Nanobody designs against the mRNA interferase RelE/StbE from Eubacteriales

Target sequence: MREVDAVRYSKAAQKFIKKQDAKERNRIKKAIEDNLKHVPATGDIKPLAGFFDGRKRLQIGSIRIIFKYDKDNHLLILSILDIGNRGDIYK

Starting nanobody sequence: QVQLVESGGGLVQAGDSLRLSCAASGRTSSVRDLGWFRQAPGKERERVASIDVRFGFTDYADSVKGRFTISRDNAKRTLYLQMNTLKPEDTAVYYCAALTSSGRKYWGQGTQVTVSS

Folding the sequences together gives this model.
Amino acid sequence: MREVDAVRYSKAAQKFIKKQDAKERNRIKKAIEDNLKHVPATGDIKPLAGFFDGRKRLQIGSIRIIFKYDKDNHLLILSILDIGNRGDIYK
Amino acid sequence: QVQLVESGGGLVQAGDSLRLSCAASGRTSSVRDLGWFRQAPGKERERVASIDVRFGFTDYADSVKGRFTISRDNAKRTLYLQMNTLKPEDTAVYYCAALTSSGRKYWGQGTQVTVSS
């Protein structure tokens, strides 16, 4: 198991997080820390059809977190591409 | 169905730049992702770059990071690949690709890029 070297959040993901109350923000951040800040990722994960870059989604209750891993020279980067409620995220 | 037609390939010297274009037509409303792939003789087709339709997130193969830029025209039907600082190892047939929400892939016929030293 390898820990990621950094985490990047898209503007869309940041906006969604800012709209949540503190309890939901903590739940999202804990889910990311516990499941995604290492490779292999854990949790309720499925590939997201329709993308060439291998992005996946982590399901936590009614919330979906869209993510992928990037390599930057020697660094492993977790990119959080989008976060939303299950029915709201465009597929 | 989606039709993709590449253009802009050619013979250039190492260090040169070249811009590829891909015209998309047909039923493009279900396309979620667009990309450029390449295939050199005797090698497998590899992904070069991709851009998602909704947010414009880009992704690049390590071999082209910092040299190639994928983009879309906001009028929606043209995908570009700006290739700077070309090297002989960039020599390949370059293909435009589209991926739909259902996972169906569409390919162009390809355009040859040849980089001589």

The site is mostly loop. The target's A49, G50, F51 and F52 meet the binder's CDR1, CDR3 and framework, while CDR2 reaches target residues including A12, R55, K68, L81, D82 and Y90. Numbering is sequential along each chain, not an antibody scheme.

All structures and binding effects here are model predictions, not experimental findings. Each design mutates the reference, meaning the best binder so far, initially the starting nanobody.

Design 1. The mutation is T to L at position 100 in CDR3, where T100 only grazes target G50. With this change, binding is likely to be far poorer. No reliable pose emerges, and so marginal a contact does not explain the loss. The reference stays.

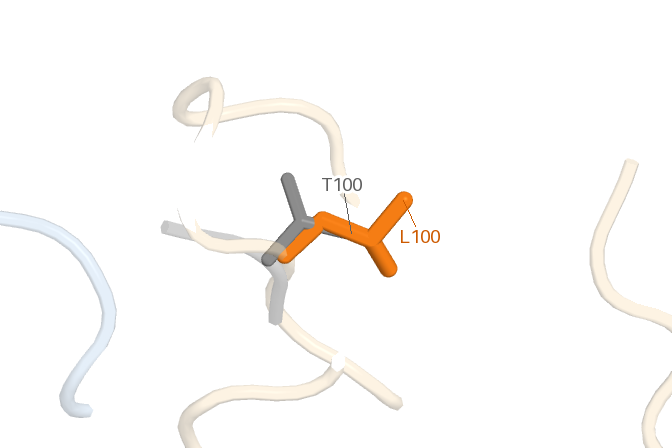
T to L at position 100 on the reference pose, with the old side chain gray and the new one orange; target residues, blue in these close-ups, are too distant to be drawn. Dashes in these pictures mark polar contacts in a single prediction; the description keeps to bonds found in a majority of the models.

Design 2. CDR2 takes S to V at position 50, R to G at 54 and F to V at 57. The old residues touch target F52, Y90, and S10 with L81, respectively. The predicted advantage goes to the reference by a wide margin. The variant has no dependable pose. Shortening two contacting side chains may cost too much packing, but the mutations are not separated.

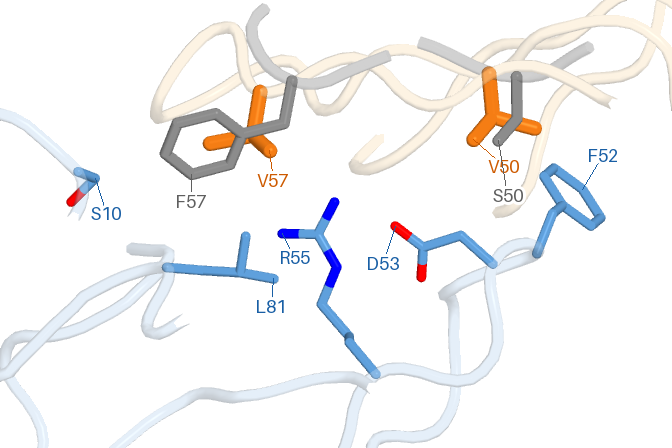
S to V at 50 and F to V at 57, with target S10, F52 and L81.

Design 3. The mutations are D to L at position 33 in CDR1 and D to P at 52 in CDR2. D33 lies against target F51 and F52 and hydrogen-bonds to the F52 backbone, while D52 touches F51 and forms a salt bridge with target R55. The interface is likely much worse than that of the reference, which stays. The model cannot place the variant confidently, plausibly because neither new side chain can make those polar bonds.

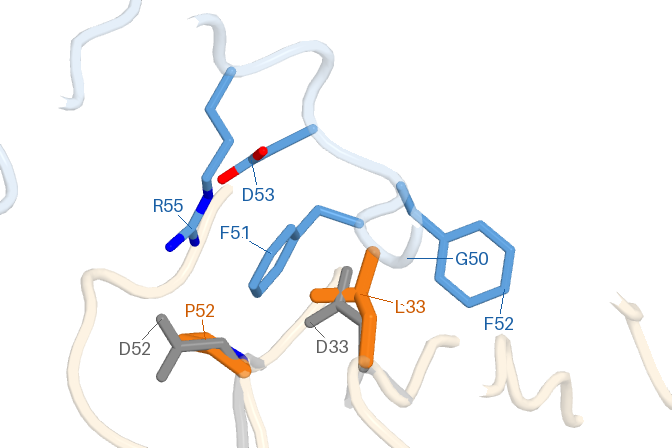
D to L at 33 and D to P at 52 on the reference pose, with target F51, F52 and R55.

Design 4. This combines D to Y at position 33, A to Y at 97 and L to I at 99. All three old residues contact target F52, and L99 also covers G50 and F51. The binder is predicted to show a large loss in affinity and is dropped. No trustworthy pose results. Two added rings may crowd the space around target F52.

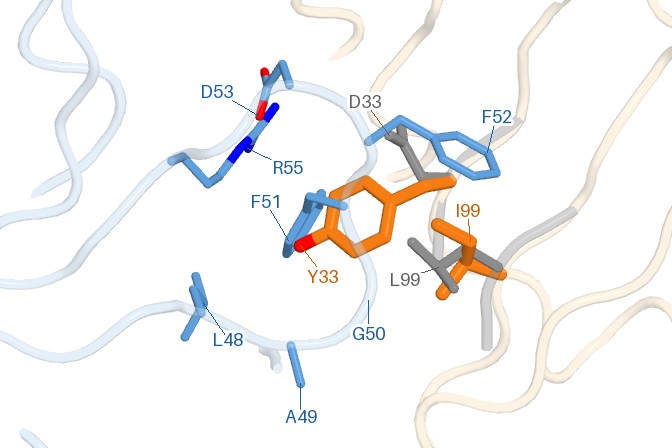
D to Y at 33 and L to I at 99 on the reference pose, with target G50, F51 and F52.

Design 5. The mutation is L to F at position 99, where the CDR3 leucine rests on target G50, F51 and F52. Predicted binding goes up, and this becomes the reference. F99 keeps the same partners, so the gain may come from an aromatic ring fitting well against the two target phenylalanines.

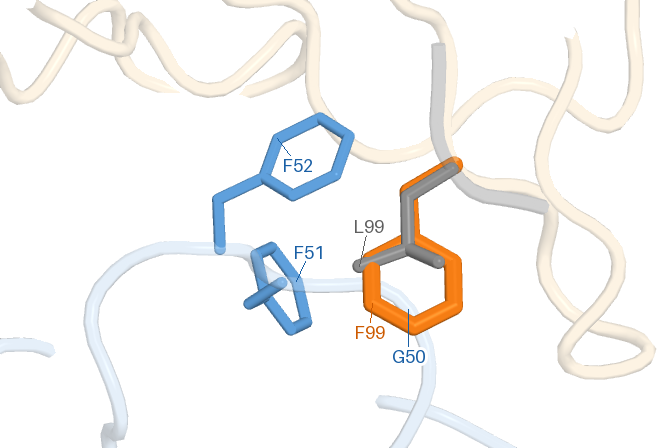
L to F at 99, with target G50, F51 and F52.

Design 6. The mutations are F to T at position 55, F to L at 57 and F to K at 99. F55 contacts target A12 and D82, F57 contacts S10 and L81, and F99 covers G50 to F52. The set likely disfavors complex formation, so the reference stays. T55 only brushes the target, L57 keeps just L81, and K99 retains its partners while adding a hydrogen bond to the F51 backbone. Binder D52 and R54 gain polar bonds to target Y90 and D82, but packing on target F52, D53 and R55 thins. The new bonds apparently do not repay the lost packing.

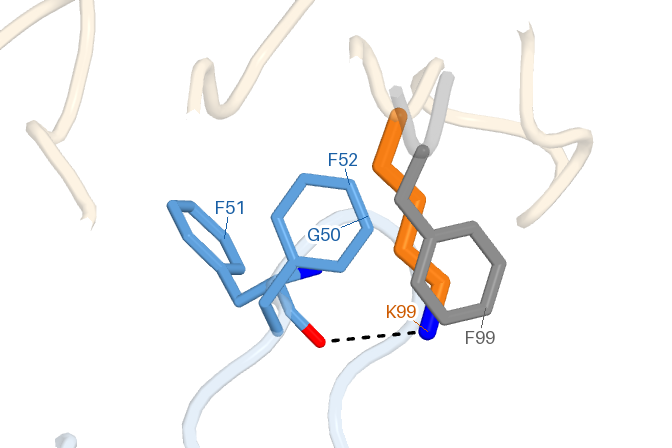
F to K at 99, with target G50, F51 and F52.

Design 7. This has G to L at position 35, F to I at 57 and T to N at 100. G35 and T100 skim target F52 and G50, respectively, and F57 rests on S10 and L81. If these mutations are made, binding is likely to be far poorer, and none is kept. The pose is unresolved. A leucine may not fit where glycine sits beside target F52, though it is not tested alone.

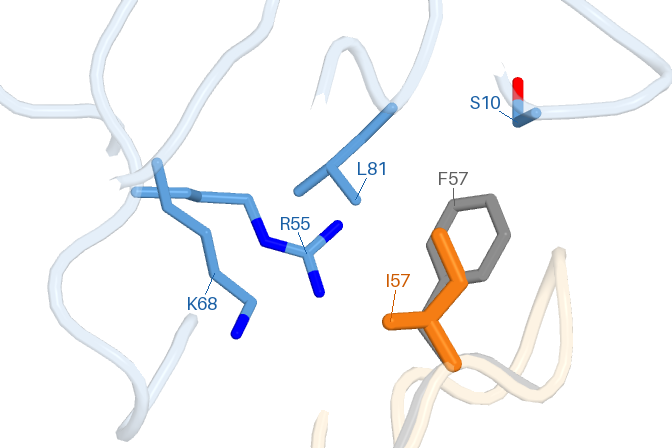
F to I at 57 on the reference pose, with target S10 and L81.

Design 8. The mutation is A to Q at position 98, a CDR3 residue in faint contact with target F52. The predicted comparison strongly favors the reference. There is no reliable pose to inspect. A longer, polar side chain may disturb the base of CDR3.

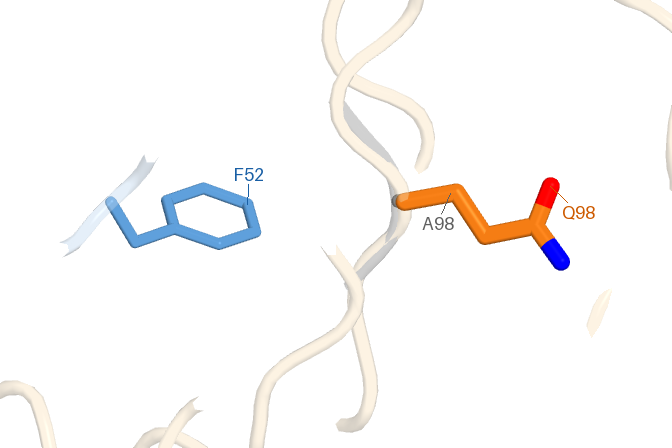
A to Q at 98 on the reference pose, with target F52.

Design 9. The mutations are D to M at position 33 and A to V at 98, replacing the hydrogen-bond partner of the target F52 backbone and a slight contact with that residue. The interface is likely far worse than that of the reference, which stays. The variant finds no convincing pose. Either the missing bond or extra bulk at 98 could be responsible.

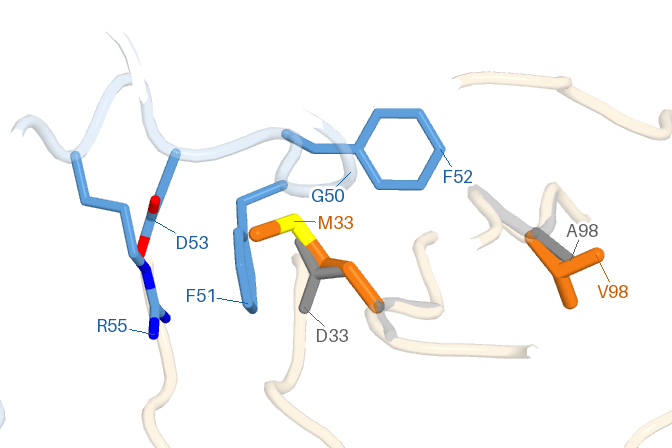
D to M at 33 and A to V at 98 on the reference pose, with target F51 and F52.

Design 10. This combines F to L at position 57, F to A at 99 and G to N at 103. F57 touches target S10 and L81, F99 covers G50 to F52, and G103 has no steady contact. The binder is expected to gain affinity and becomes the reference. L57 keeps L81, and A99 keeps G50 and F52. N103 now lies against target A49 and hydrogen-bonds to the G50 backbone. That anchor may offset the smaller side chains, but the credit belongs to the set.

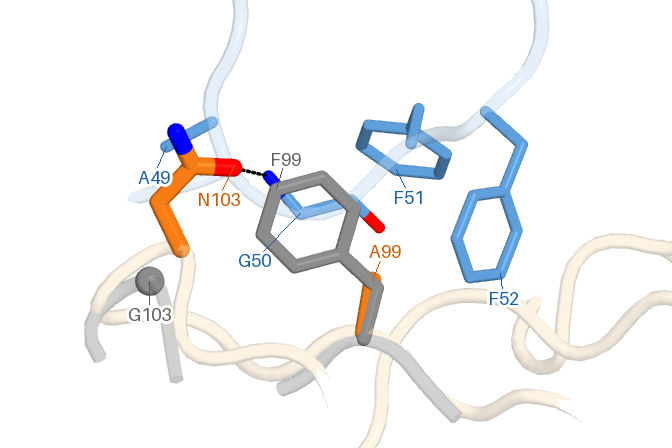
F to A at 99 and G to N at 103, with target A49, G50, F51 and F52.

Design 11. The mutations are R to L at position 32 and R to V at 54. R32 hydrogen-bonds to the target A49 backbone and touches G50, F51 and Y90, while R54 here rests on target I89. Predicted binding goes down sharply, and the reference stays. No confident placement is found. Removing two long, positive side chains may weaken the hold near target I89 and Y90.

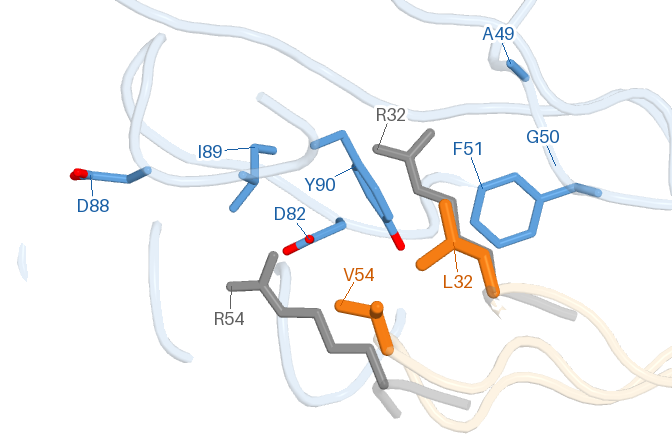
R to L at 32 and R to V at 54 on the reference pose, with target A49, I89 and Y90.

Design 12. The mutations are F to L at position 55 and T to L at 100. F55 sits against target A12 and D82, and T100 grazes A49 and G50. The pair likely favors complex formation and is carried forward. Both leucines keep the old contacts, while binder R54 gains a salt bridge to target D82 and packing against Y90. The smaller L55 may give R54 room. L100 was costly in design 1, so its effect appears to depend on the surrounding sequence.

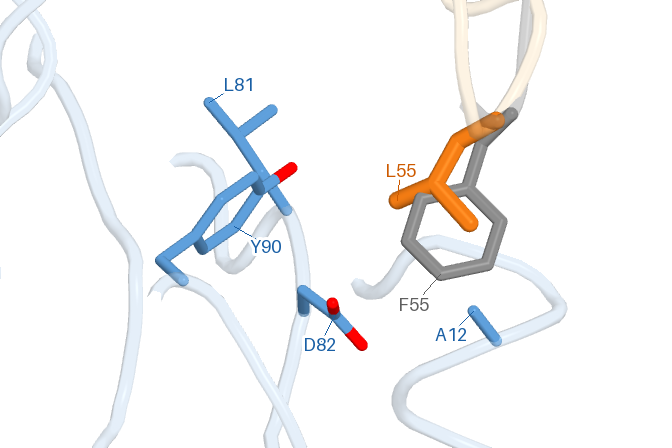
F to L at 55, with target A12, D82 and Y90.

Design 13. The mutation is D to M at position 33 alone, where aspartate contacts target F51 and F52 and bonds to the F52 backbone. With it, binding is likely to be poorer, so the reference stays. M33 touches target F51, F52 and D53 but makes no hydrogen bond. Binder L55 also loses target A12, and binder D59 loses target D53. Nonpolar contact seems a poor substitute for the bond, consistent with every other replacement of D33.

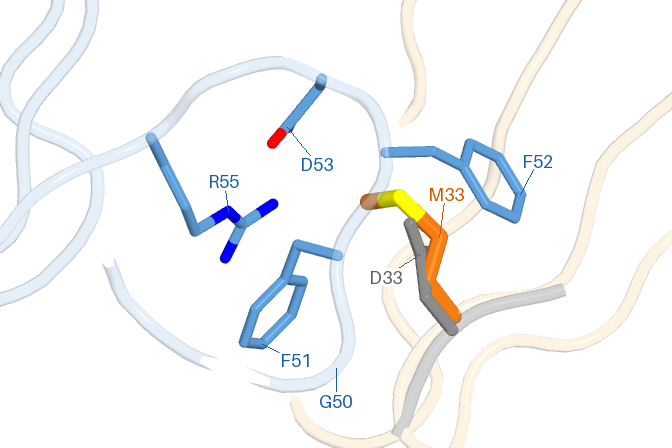
D to M at 33, with target F51, F52 and D53.

Design 14. This has D to T at position 52, L to H at 57 and K to R at 105. D52 pairs with target R55, L57 touches L81, and K105 rests on F52. The reference holds a large predicted advantage. T52 touches target F51 but loses the salt bridge, H57 keeps L81, and R105 keeps F52 while adding a bond to the F51 backbone. Binder D59 leaves target D53. The lost charge pair is a plausible cause, though not isolated.

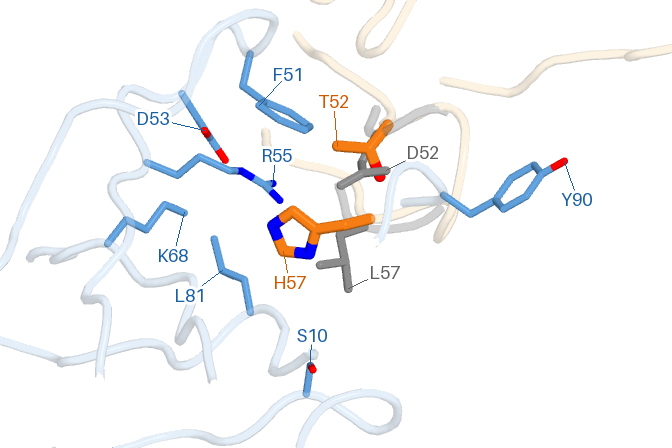
D to T at 52 and L to H at 57, with target F51, R55 and L81.

Design 15. The mutations are R to L at position 32 and L to F at 55. R32 bonds to the target A49 backbone and touches G50, F51 and Y90, while L55 contacts A12 and D82. The interface is likely worse than that of the reference, which stays. L32 keeps only G50 and F51. F55 retains both partners, but binder R54 loses its salt bridge to target D82 and its packing on Y90, perhaps displaced by the ring.

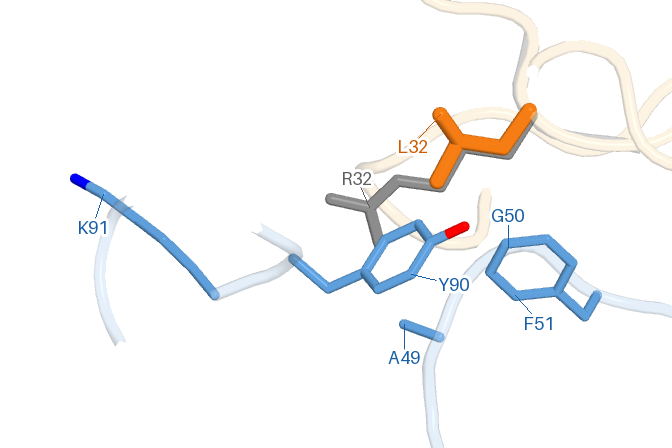
R to L at 32, with target A49, G50, F51 and Y90.

Design 16. The mutation is R to L at position 32 alone, again replacing the residue that reaches target A49, G50, F51 and Y90. Predicted affinity is about level with the reference, which is kept. L32 holds G50 and F51, and binder R54 loses its Y90 packing but keeps the D82 salt bridge. The bond to A49 thus seems dispensable here, pointing to F55 as the liability in design 15 and casting suspicion on V54 in design 11.

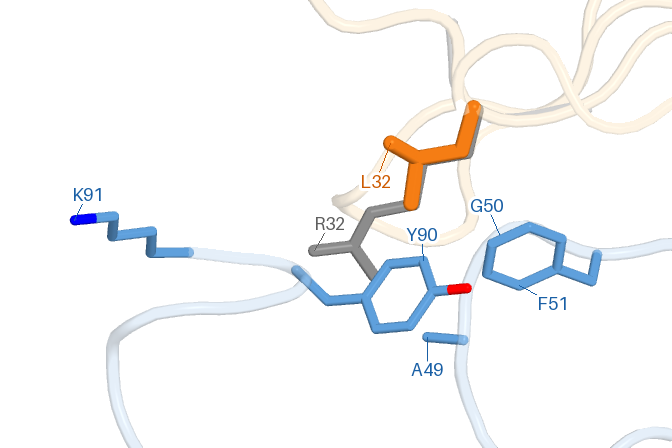
R to L at 32 alone, with target A49, G50, F51 and Y90.

Design 17. The mutations are R to V at position 32, D to W at 33 and N to T at 103. The old residues hydrogen-bond to the target backbone at A49, F52 and G50, respectively. Predicted binding falls steeply, and the reference stays. No credible pose remains, perhaps because all three anchors change at once and tryptophan adds considerable bulk.

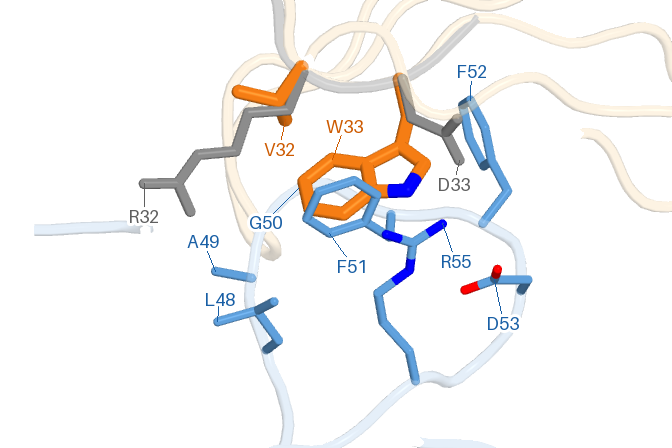
R to V at 32 and D to W at 33 on the reference pose, with target A49, G50 and F52.

The best overall is design 12, carrying L55, L57, A99, L100 and N103. It has a confidently modelled interface and is predicted to bind far better than the starting nanobody.

Final sequence: QVQLVESGGGLVQAGDSLRLSCAASGRTSSVRDLGWFRQAPGKERERVASIDVRLGLTDYADSVKGRFTISRDNAKRTLYLQMNTLKPEDTAVYYCAAALSSNRKYWGQGTQVTVSS

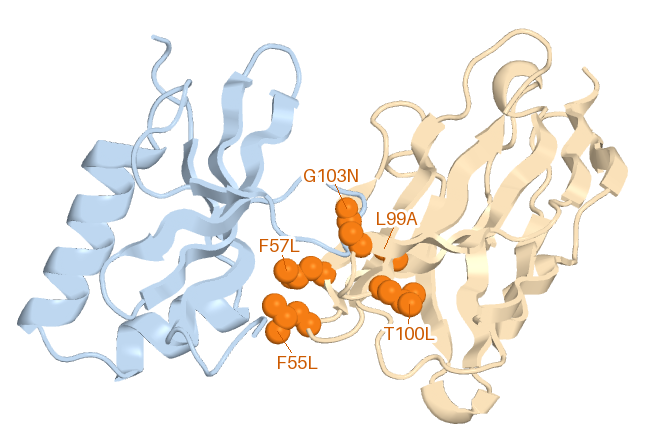
The final complex, with the target pale blue, the binder pale orange and side chains that differ from the start as orange spheres.

Against this target, the predictions favor a binder that surrounds F52 and hydrogen-bonds to the backbone of its loop. Binder F37, R47, A97, A99 and K105 supply the packing, while D33 and N103 supply polar anchors, with D33 the better supported. Position 99 works as phenylalanine or, alongside L57 and N103, as alanine. Position 32 accepts arginine or leucine.

In CDR2, the predictions favor complementary charges: binder D52 for target R55, binder R54 for target D82, and binder D59 for target K68. They also favor leucine over phenylalanine at 55, against target A12, and accept leucine at 57, against target L81. They argue against trading D33 for a hydrophobic residue or enlarging A98 and, less certainly because other mutations came along, against removing the charges at 52 and 54 or adding bulk at 35 and 97.